Engineer: A tryptophan sits in a loop at the binding site of our target, L1c. Its partner is a 92-residue minibinder.

Target: MAPNTSRKQKITKTFTVDVSSPVENGVFDPASYAKYLIDHIKVDGAIGNLGNDVTVEENGNVVTIVSTTKFSGKYLKYLTKKYLKKNQLRDWIRFVSSKTNQYKLAFYQVTPEDEEDEE

Starting binder: NREAERLIRRIKRLQRRLLEGITKNSRRRFRAIVLLQIQLQEVMRRMSEEEREEVRSQLSPRDVVRALSRVIPAEEVERRLARLGIRVFREQ

Co-folded model of the target and the binder:
């Protein structure tokens, strides 16, 4: 069995979340969201253990996560939904993928079914 | 502003349906009105103050709260709107 040196090779992934829409509505603070992510991302099963493996920064209305450890868009979505629930925005704001590892927060759209009787 | 006018018409139509009591999915209509109000506020941020006053003259906050109060108590309506930055409960 070949030595498992690939386990020590780290691949850097960059994720972005554009939060401009709820910020412009005055209901969202990018710094608060970034701090929430810093405080709740688990590395090796522990929160508060980011070290050099994960960085979270906000620049204007874009929050950027750079990770060399196991971190996925699904995990980012999970944490973001928890943050939105904590701030009572979960029913109004959705986490939307625009591209691979690029996301945005958007208010739900009103559909014709929302405006018309369905019966 | 044509976009604002369309949003106002949609909001007023939904308000009428709630007040008439003929819709079977009143919570869905509530949600739609709130979302349309948010969209209208986004449009209004790009307007002049004079244009904003015109919009406010076309949509009575009292009528919005009255319609939404058919679904949940008025104080809960006001609480939810405040959390979303919607200023429709301060007229009266």
């Amino acid at each position: 069995m070949a030595p498992n040196t690939s386990r020590k090779q780290k691949i850097t992934k960059t994720f972005t979340v554009d939060v401009s829409s709820p910020v412009e509505n005055g209901v969202f603070d990018p710094a608060s969201y970034a701090k929430y992510l810093i405080d709740h991302i688990k590395v090796d099963g522990a929160i508060g253990n980011l070290g050099n493996d994960v960085t979270v920064e906000e620049n204007g209305n874009v929050v950027t996560i750079v990770s060399t450890t196991k971190f996925s868009g699904k995990y980012l979505k999970y944490l973001t939904k928890k943050y939105l629930k904590k701030n009572q925005l979960r029913d109004w704001i959705r986490f939307v993928s625009s591209k691979t590892n690029q996301y945005k927060l958007a208010f739900y759209q009103v559909t014709p079914e929302d405006e018309e009787d369905e019966e | 502003n044509r976009e604002a006018e369309r949003l106002i018409r949609r909001i007023k139509r939904l308000q009428r349906r709630l007040l008439e009591g003929i819709t079977k999915n009143s919570r869905r209509r509530f949600r739609a009105i709130v979302l349309l109000q948010i969209q209208l506020q986004e449009v209004m941020r790009r307007m002049s103050e004079e244009e904003r006053e015109e919009v406010r003259s076309q949509l009575s906050p009292r009528d919005v709260v009255r319609a939404l109060s058919r679904v949940i108590p008025a104080e809960e309506v006001e609480r939810r709107l405040a959390r979303l930055g919607i200023r429709v409960f301060r007229e009266q």

How do they meet?

Analyst: The structures and binding changes here are all computed predictions, not measurements. Binder helix 2 lies across the target's Trp92, Phe107, Tyr108 and Val110, and Leu84 from binder helix 5 also meets Trp92. Binder arginines engage the target's acidic tail, Glu113 to Glu119, while binder Glu42 and Arg45 hydrogen-bond to target Asn25. Each design is compared with the best so far, the reference.

Engineer: In what direction, if any, would Leu36Glu, Ile38Leu and Gly85Met move binding?

Analyst: Sharply downward, in the prediction. In the reference, binder Leu36 rests on target Val110, Ile38 rests on target Phe107, and Gly85 grazes target Val27. The variant has no reliable placement. A charge beside valine is plausibly costly, but the mutations aren't separated.

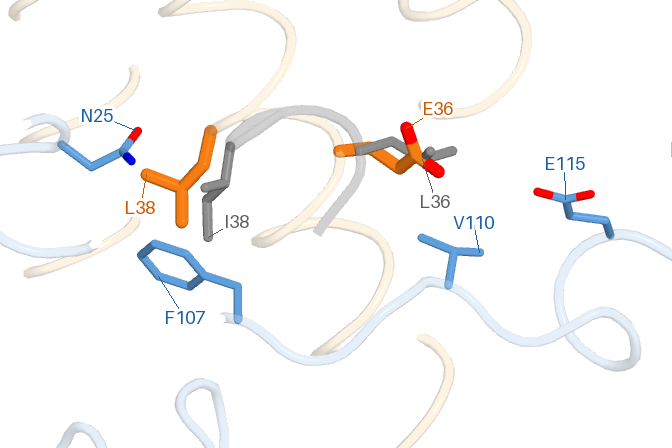
Ile38Leu and Leu36Glu near target Phe107 and Val110, with old side chains gray, new ones orange and target residues blue. Here and below, any dashes link polar atoms that lie close in one sampled model; only those that persist from model to model count as bonds in the text.

Engineer: So if I introduce Leu35Asp, does binding go down?

Analyst: Yes, predicted binding drops steeply. This helix 2 leucine nestles against target Trp92, Tyr108 and Val110, and with aspartate no convincing complex emerges. A short, charged side chain probably can't cover that hydrophobic patch or make up for the water it must shed.

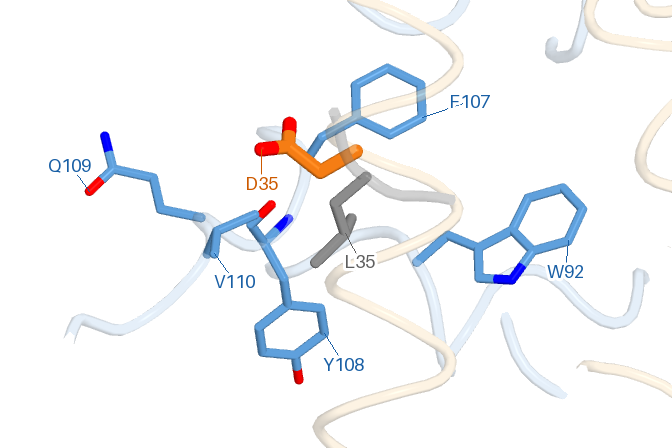
Leu35Asp among target Trp92, Tyr108 and Val110.

Engineer: True or false: Arg28His with Arg45Leu would cost some binding.

Analyst: True, a large loss is predicted. Binder Arg28 forms salt bridges with target Glu113 and Asp114, whereas histidine keeps only a hydrogen bond and packing with Asp114. Binder Leu45 gives up the hydrogen bonds to target Glu24 and Asn25. Both ends of helix 2 lose polar contacts, and either loss could matter.

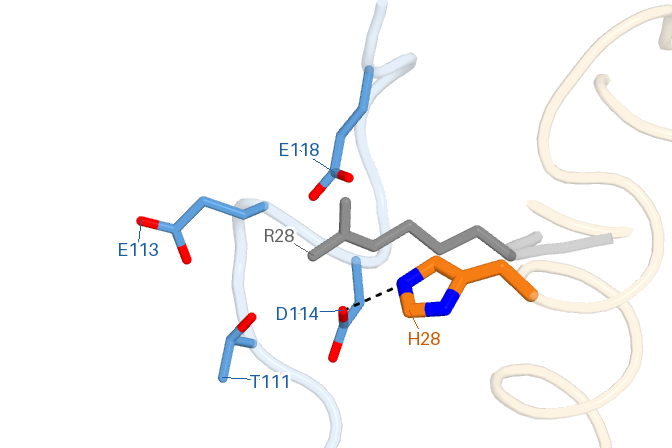
Arg28His beside target Glu113 and Asp114.

Engineer: Do Gly21Arg, Arg29Ile and Ser60Asp give better affinity than the reference has?

Analyst: No, about equal predicted affinity. Binder loop positions 21 and 60 make no lasting contact before or after. Binder Arg29 bonds to the tail's backbone and pairs with target Asp117, while isoleucine just brushes target Asp114. Those bonds appear dispensable, at least in this combination.

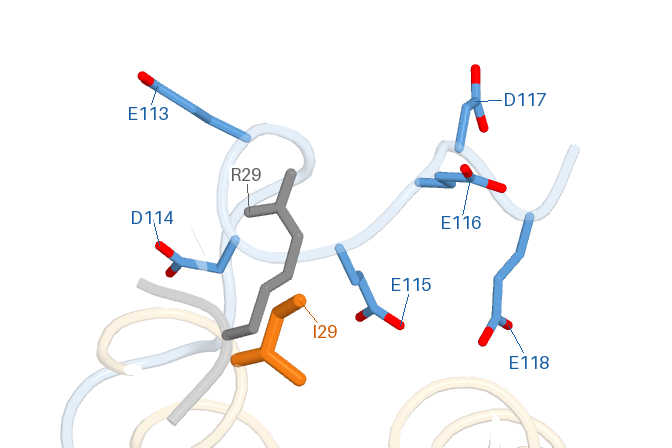
Arg29Ile along target residues Glu113 to Glu118.

Engineer: Which way, if any, would Arg10Lys and Arg83Thr move binding?

Analyst: Downward, as modelled. Lysine in binder helix 1 preserves the salt bridge to target Glu115, but threonine in helix 5 loses the hydrogen bond and close packing with target Gln88. Threonine's shorter reach is a plausible cause, though it isn't tested alone.

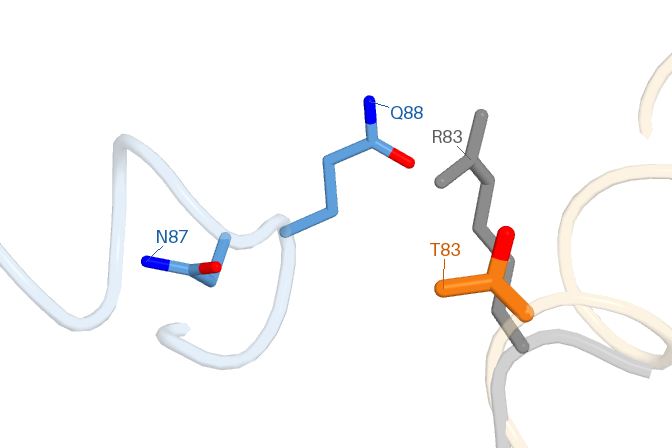
Arg83Thr near target Asn87 and Gln88.

Engineer: If I introduce Arg45Ala and Leu84Gly, does binding go down?

Analyst: Yes, it is predicted to fall a long way, and the binder's placement becomes uncertain. Alanine can't make arginine's hydrogen bonds to target Glu24 and Asn25, and glycine has no side chain to lay against target Trp92. Both may contribute.

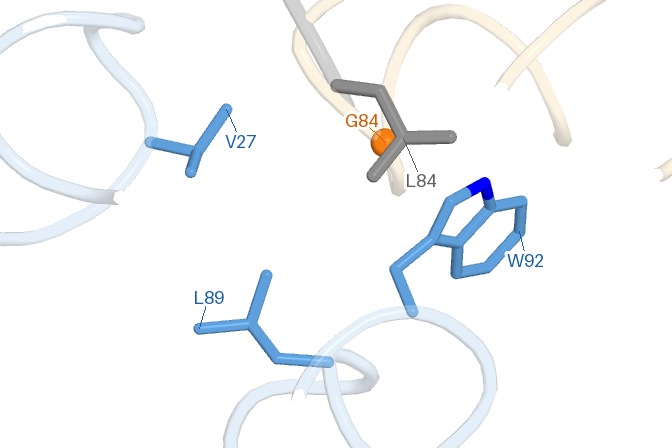
Leu84Gly near target Val27, Leu89 and Trp92.

Engineer: True or false: Thr23Val with Arg45His would cost some binding.

Analyst: True, modelled binding is lost. Valine lacks the hydroxyl that lets the binder's loop threonine bond to target Asp117. Histidine only grazes target Glu24 and no longer bonds to target Asn25, perhaps because it is too short.

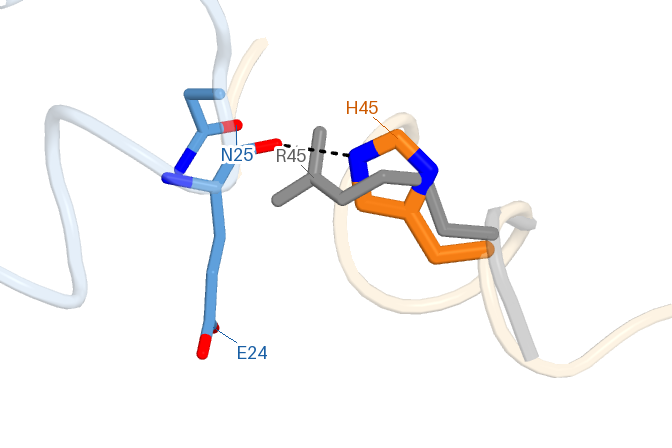
Arg45His beside target Glu24 and Asn25.

Engineer: Do the binder mutations Asn25Arg and Arg80Ile give better affinity than the reference has?

Analyst: Yes, better predicted affinity, and this design becomes the reference. Neither original residue holds a steady contact. Now Arg25, on helix 2, bonds to the backbone of target Glu113 and lies against target Glu118, while Ile80, on helix 5, meets target Trp92. Positive charge suits the acidic tail and a branched hydrocarbon suits the indole ring, so either could explain the gain.

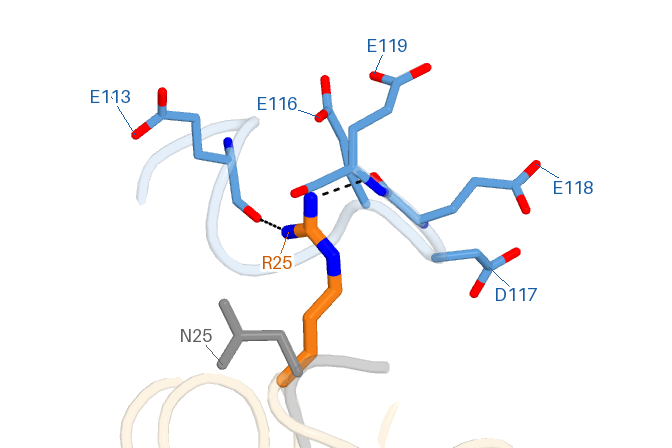
Binder Asn25Arg near target Glu113 and Glu118.

Engineer: In what direction, if any, would Arg10Tyr and Arg17Gln move binding?

Analyst: Far downward, by prediction, with no dependable bound arrangement. In the reference, these helix 1 arginines form salt bridges with target Glu115 and Asp117, respectively. Neutral replacements presumably weaken the attraction to the tail.

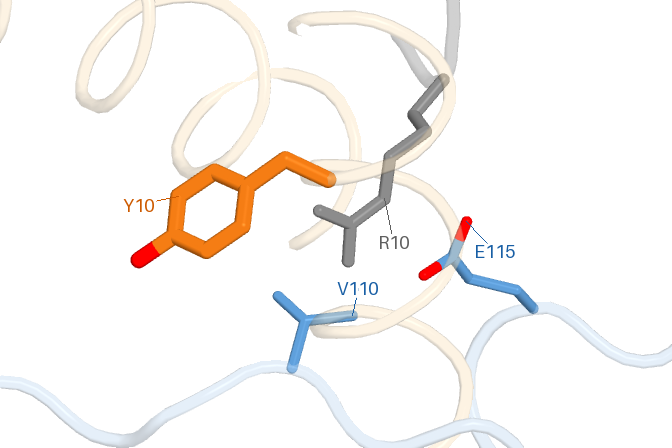
Arg10Tyr laid onto the earlier design's pose, near target Val110 and Glu115.

Engineer: So with Leu35Tyr and Arg45Asn, does binding go down?

Analyst: Yes, computed binding drops heavily, and the new contacts can't be trusted. Tyrosine may be too bulky for leucine's place among target Trp92, Tyr108 and Val110. Asparagine can hydrogen-bond, but may not reach target Glu24 and Asn25 as arginine does.

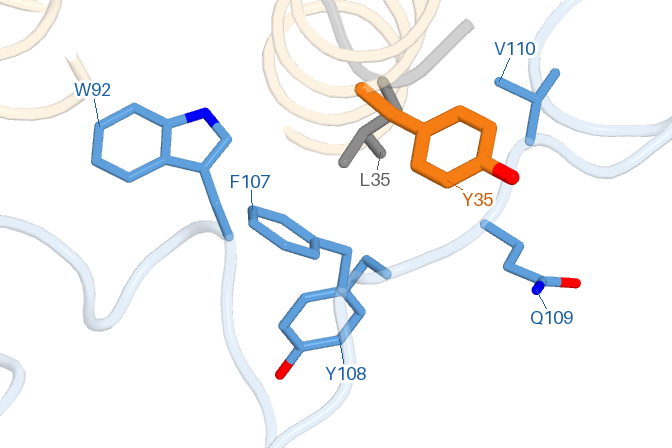
Leu35Tyr among target Trp92, Tyr108 and Val110.

Engineer: True or false: Leu84Gln would cost some binding.

Analyst: True, the expected loss is large, and the binder finds no clear position. This mutation alone replaces a hydrophobic partner of target Trp92 with a polar amide. Together with the earlier glycine design, it suggests that the ring needs a nonpolar side chain here.

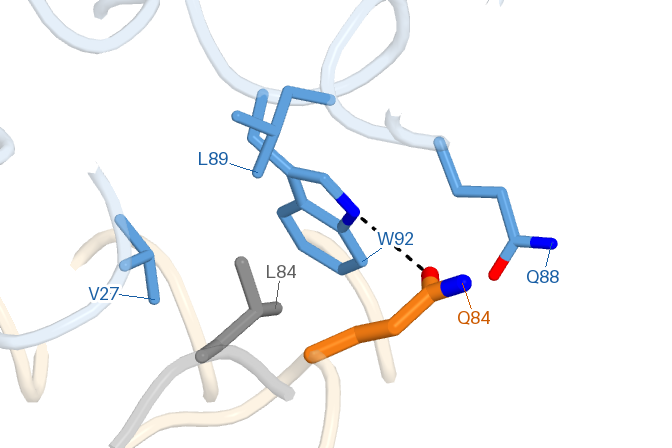
Leu84Gln near target Leu89 and Trp92.

Engineer: Does Gln41Phe give better affinity than the reference has?

Analyst: No, much poorer predicted affinity. Neither glutamine nor phenylalanine at this helix 2 position touches the target consistently, so the contacts don't explain the result.

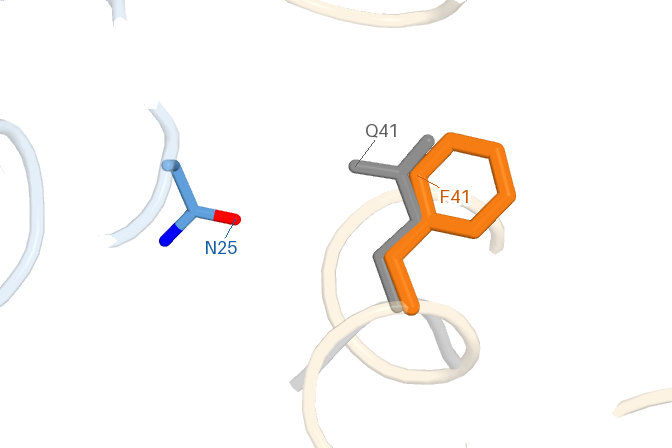
Gln41Phe near target Asn25.

Engineer: Which way, if any, would Ile38Trp move binding?

Analyst: Steeply downward, in the model. Tryptophan keeps isoleucine's contact with target Phe107 and adds one with target Asn25, while binder Arg17 stops packing against target Asp117. The large ring may shift how the binder sits, so touching more of the target needn't mean fitting it better.

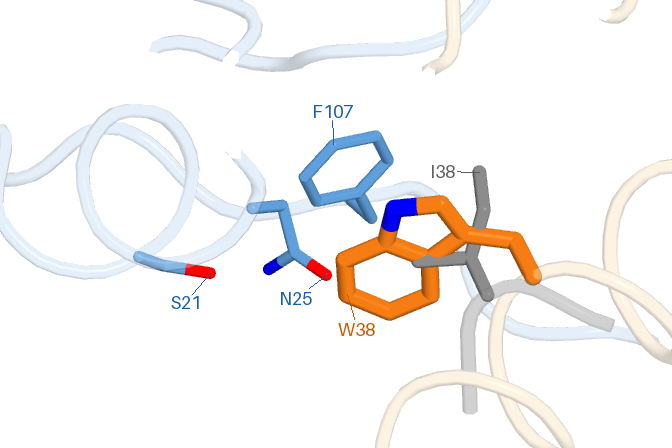
Ile38Trp beside target Asn25 and Phe107.

Engineer: If I introduce Arg31Lys, does binding go down?

Analyst: No, predicted binding goes up, and Lys31 joins the reference. On helix 2, arginine bonds to the backbone of target Asp91 and lies against target Trp92 and Tyr108. Lysine keeps only the Trp92 contact in this model, though the others reappear in later ones. Its slimmer tip may fit more easily, but the contacts don't account for the gain.

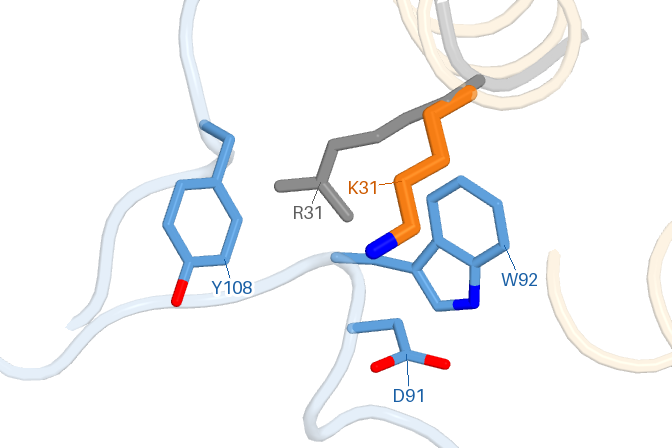
Arg31Lys near target Asp91, Trp92 and Tyr108.

Engineer: True or false: Gly85Ile would cost some binding.

Analyst: True, a great deal by prediction, leaving no well-defined complex. This binder loop glycine only skims target Val27, so lost contact is a poor explanation. The loop may need glycine's small size or backbone freedom, which would also fit the earlier design carrying methionine here.

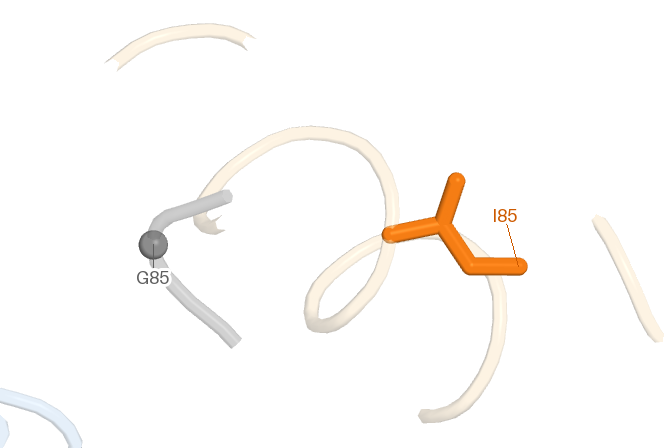
Gly85Ile laid onto the earlier design's pose, with no target residue close enough to draw.

Engineer: Do Gly21Arg and Glu42Gln give better affinity than the reference has?

Analyst: No, computed affinity is about equal, so the reference stays. Binder Arg21 only brushes target Glu118 and Glu119. Binder Gln42 still lies against target Asn25, though without glutamate's hydrogen bond.

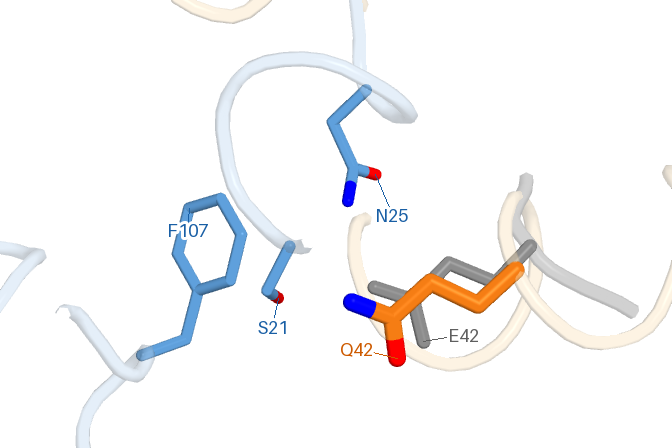
Glu42Gln near target Ser21, Asn25 and Phe107.

Engineer: In what direction, if any, would Arg25Asn, Gln39Glu and Arg70Lys move binding?

Analyst: Downward, as predicted. Binder position 25 loses light contacts with target Glu113 and Glu116, position 39 loses its faint touch on target Val110, and position 70 makes no steady contact either way. The binder also becomes less positive, which may suit the acidic tail less well.

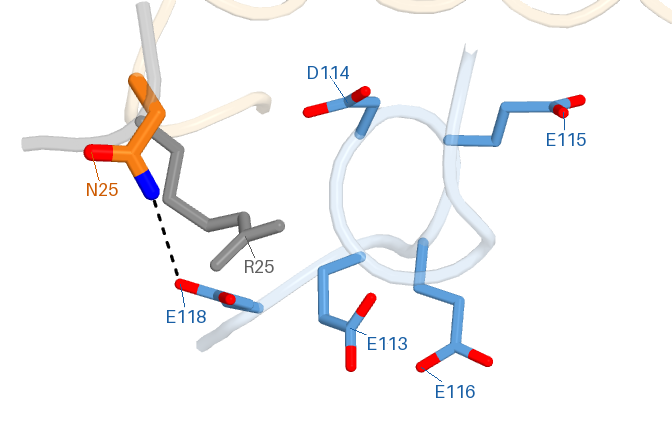
Binder Arg25Asn near target Glu113, Glu116 and Glu118.

Engineer: So if I introduce Gly21Arg, Gln41Lys and Glu42Gln, does binding go down?

Analyst: No, modelled binding goes up, and all three enter the reference. Where binder Gln41 has no stable contact, lysine hydrogen-bonds to both the backbone and side chain of target Asn25. Binder Gln42 and the backbone of Ile38 bond to that asparagine too. The other two mutations together are about neutral, so Gln41Lys appears to make the difference in this setting. A flexible hydrogen-bond donor probably suits this polar spot as phenylalanine doesn't.

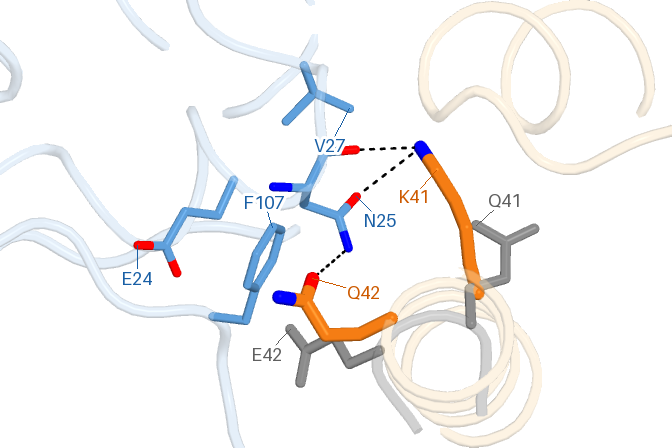
Glu42Gln and Gln41Lys around target Glu24, Asn25 and Val27.

Engineer: True or false: Lys31His, Ala32Pro and Arg45Lys would cost some binding.

Analyst: True, the predicted loss is severe, with no credible placement. In the reference, binder Lys31 meets target Asp91, Trp92 and Tyr108, Ala32 rests on target Val110, and Arg45 bonds to the backbone of target Glu24. Proline could distort helix 2, but its effect can't be separated from the others.

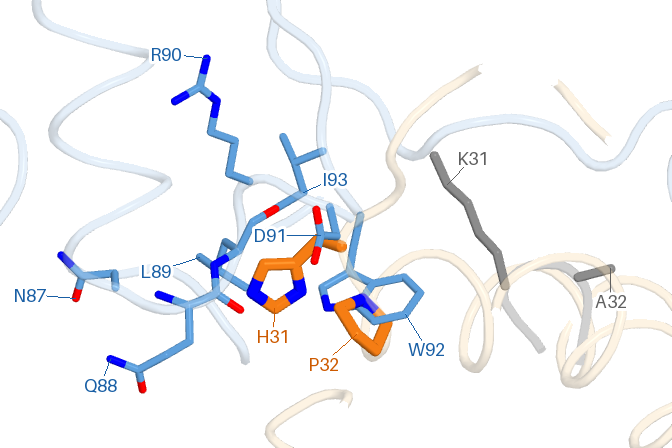
Lys31His and Ala32Pro laid onto the earlier design's pose, near target Asp91 and Trp92.

Engineer: Which design is best overall?

Analyst: The one carrying Gly21Arg, Asn25Arg, Arg31Lys, Gln41Lys, Glu42Gln and Arg80Ile. It is predicted to bind far better than the start, with a confidently modelled interface.

Final binder: NREAERLIRRIKRLQRRLLERITKRSRRRFKAIVLLQIQLKQVMRRMSEEEREEVRSQLSPRDVVRALSRVIPAEEVERILARLGIRVFREQ

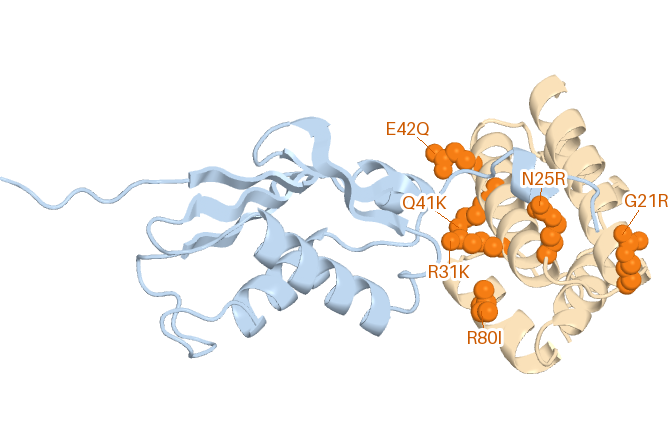
The final complex, with the target pale blue, the binder pale orange and side chains that differ from the start as orange spheres.

Engineer: What does this target want from a binder?

Analyst: The predictions favor a hydrophobic center of moderately sized side chains. Binder Val34, Leu35, Ile80 and Leu84 surround target Trp92, with lysine preferred to arginine beside them at position 31. Binder Ile38 covers target Phe107, while Ala32 and Leu36 cover target Val110.

Around that center, they favor positive charge facing the acidic tail, from binder arginines 10, 17, 25 and 28, although Arg29 seems replaceable. Long hydrogen-bond donors suit the other polar sites: binder Lys41, Gln42 and Arg45 at target Glu24 and Asn25, and binder Arg83 near target Asn87 and Gln88.

They disfavor polar replacements for binder Leu35 or Leu84, large aromatics at 38 or 41, and bulk at Gly85. Every design that replaces Arg45 or puts proline in helix 2 is also predicted to bind worse, though that evidence comes only from combined mutations.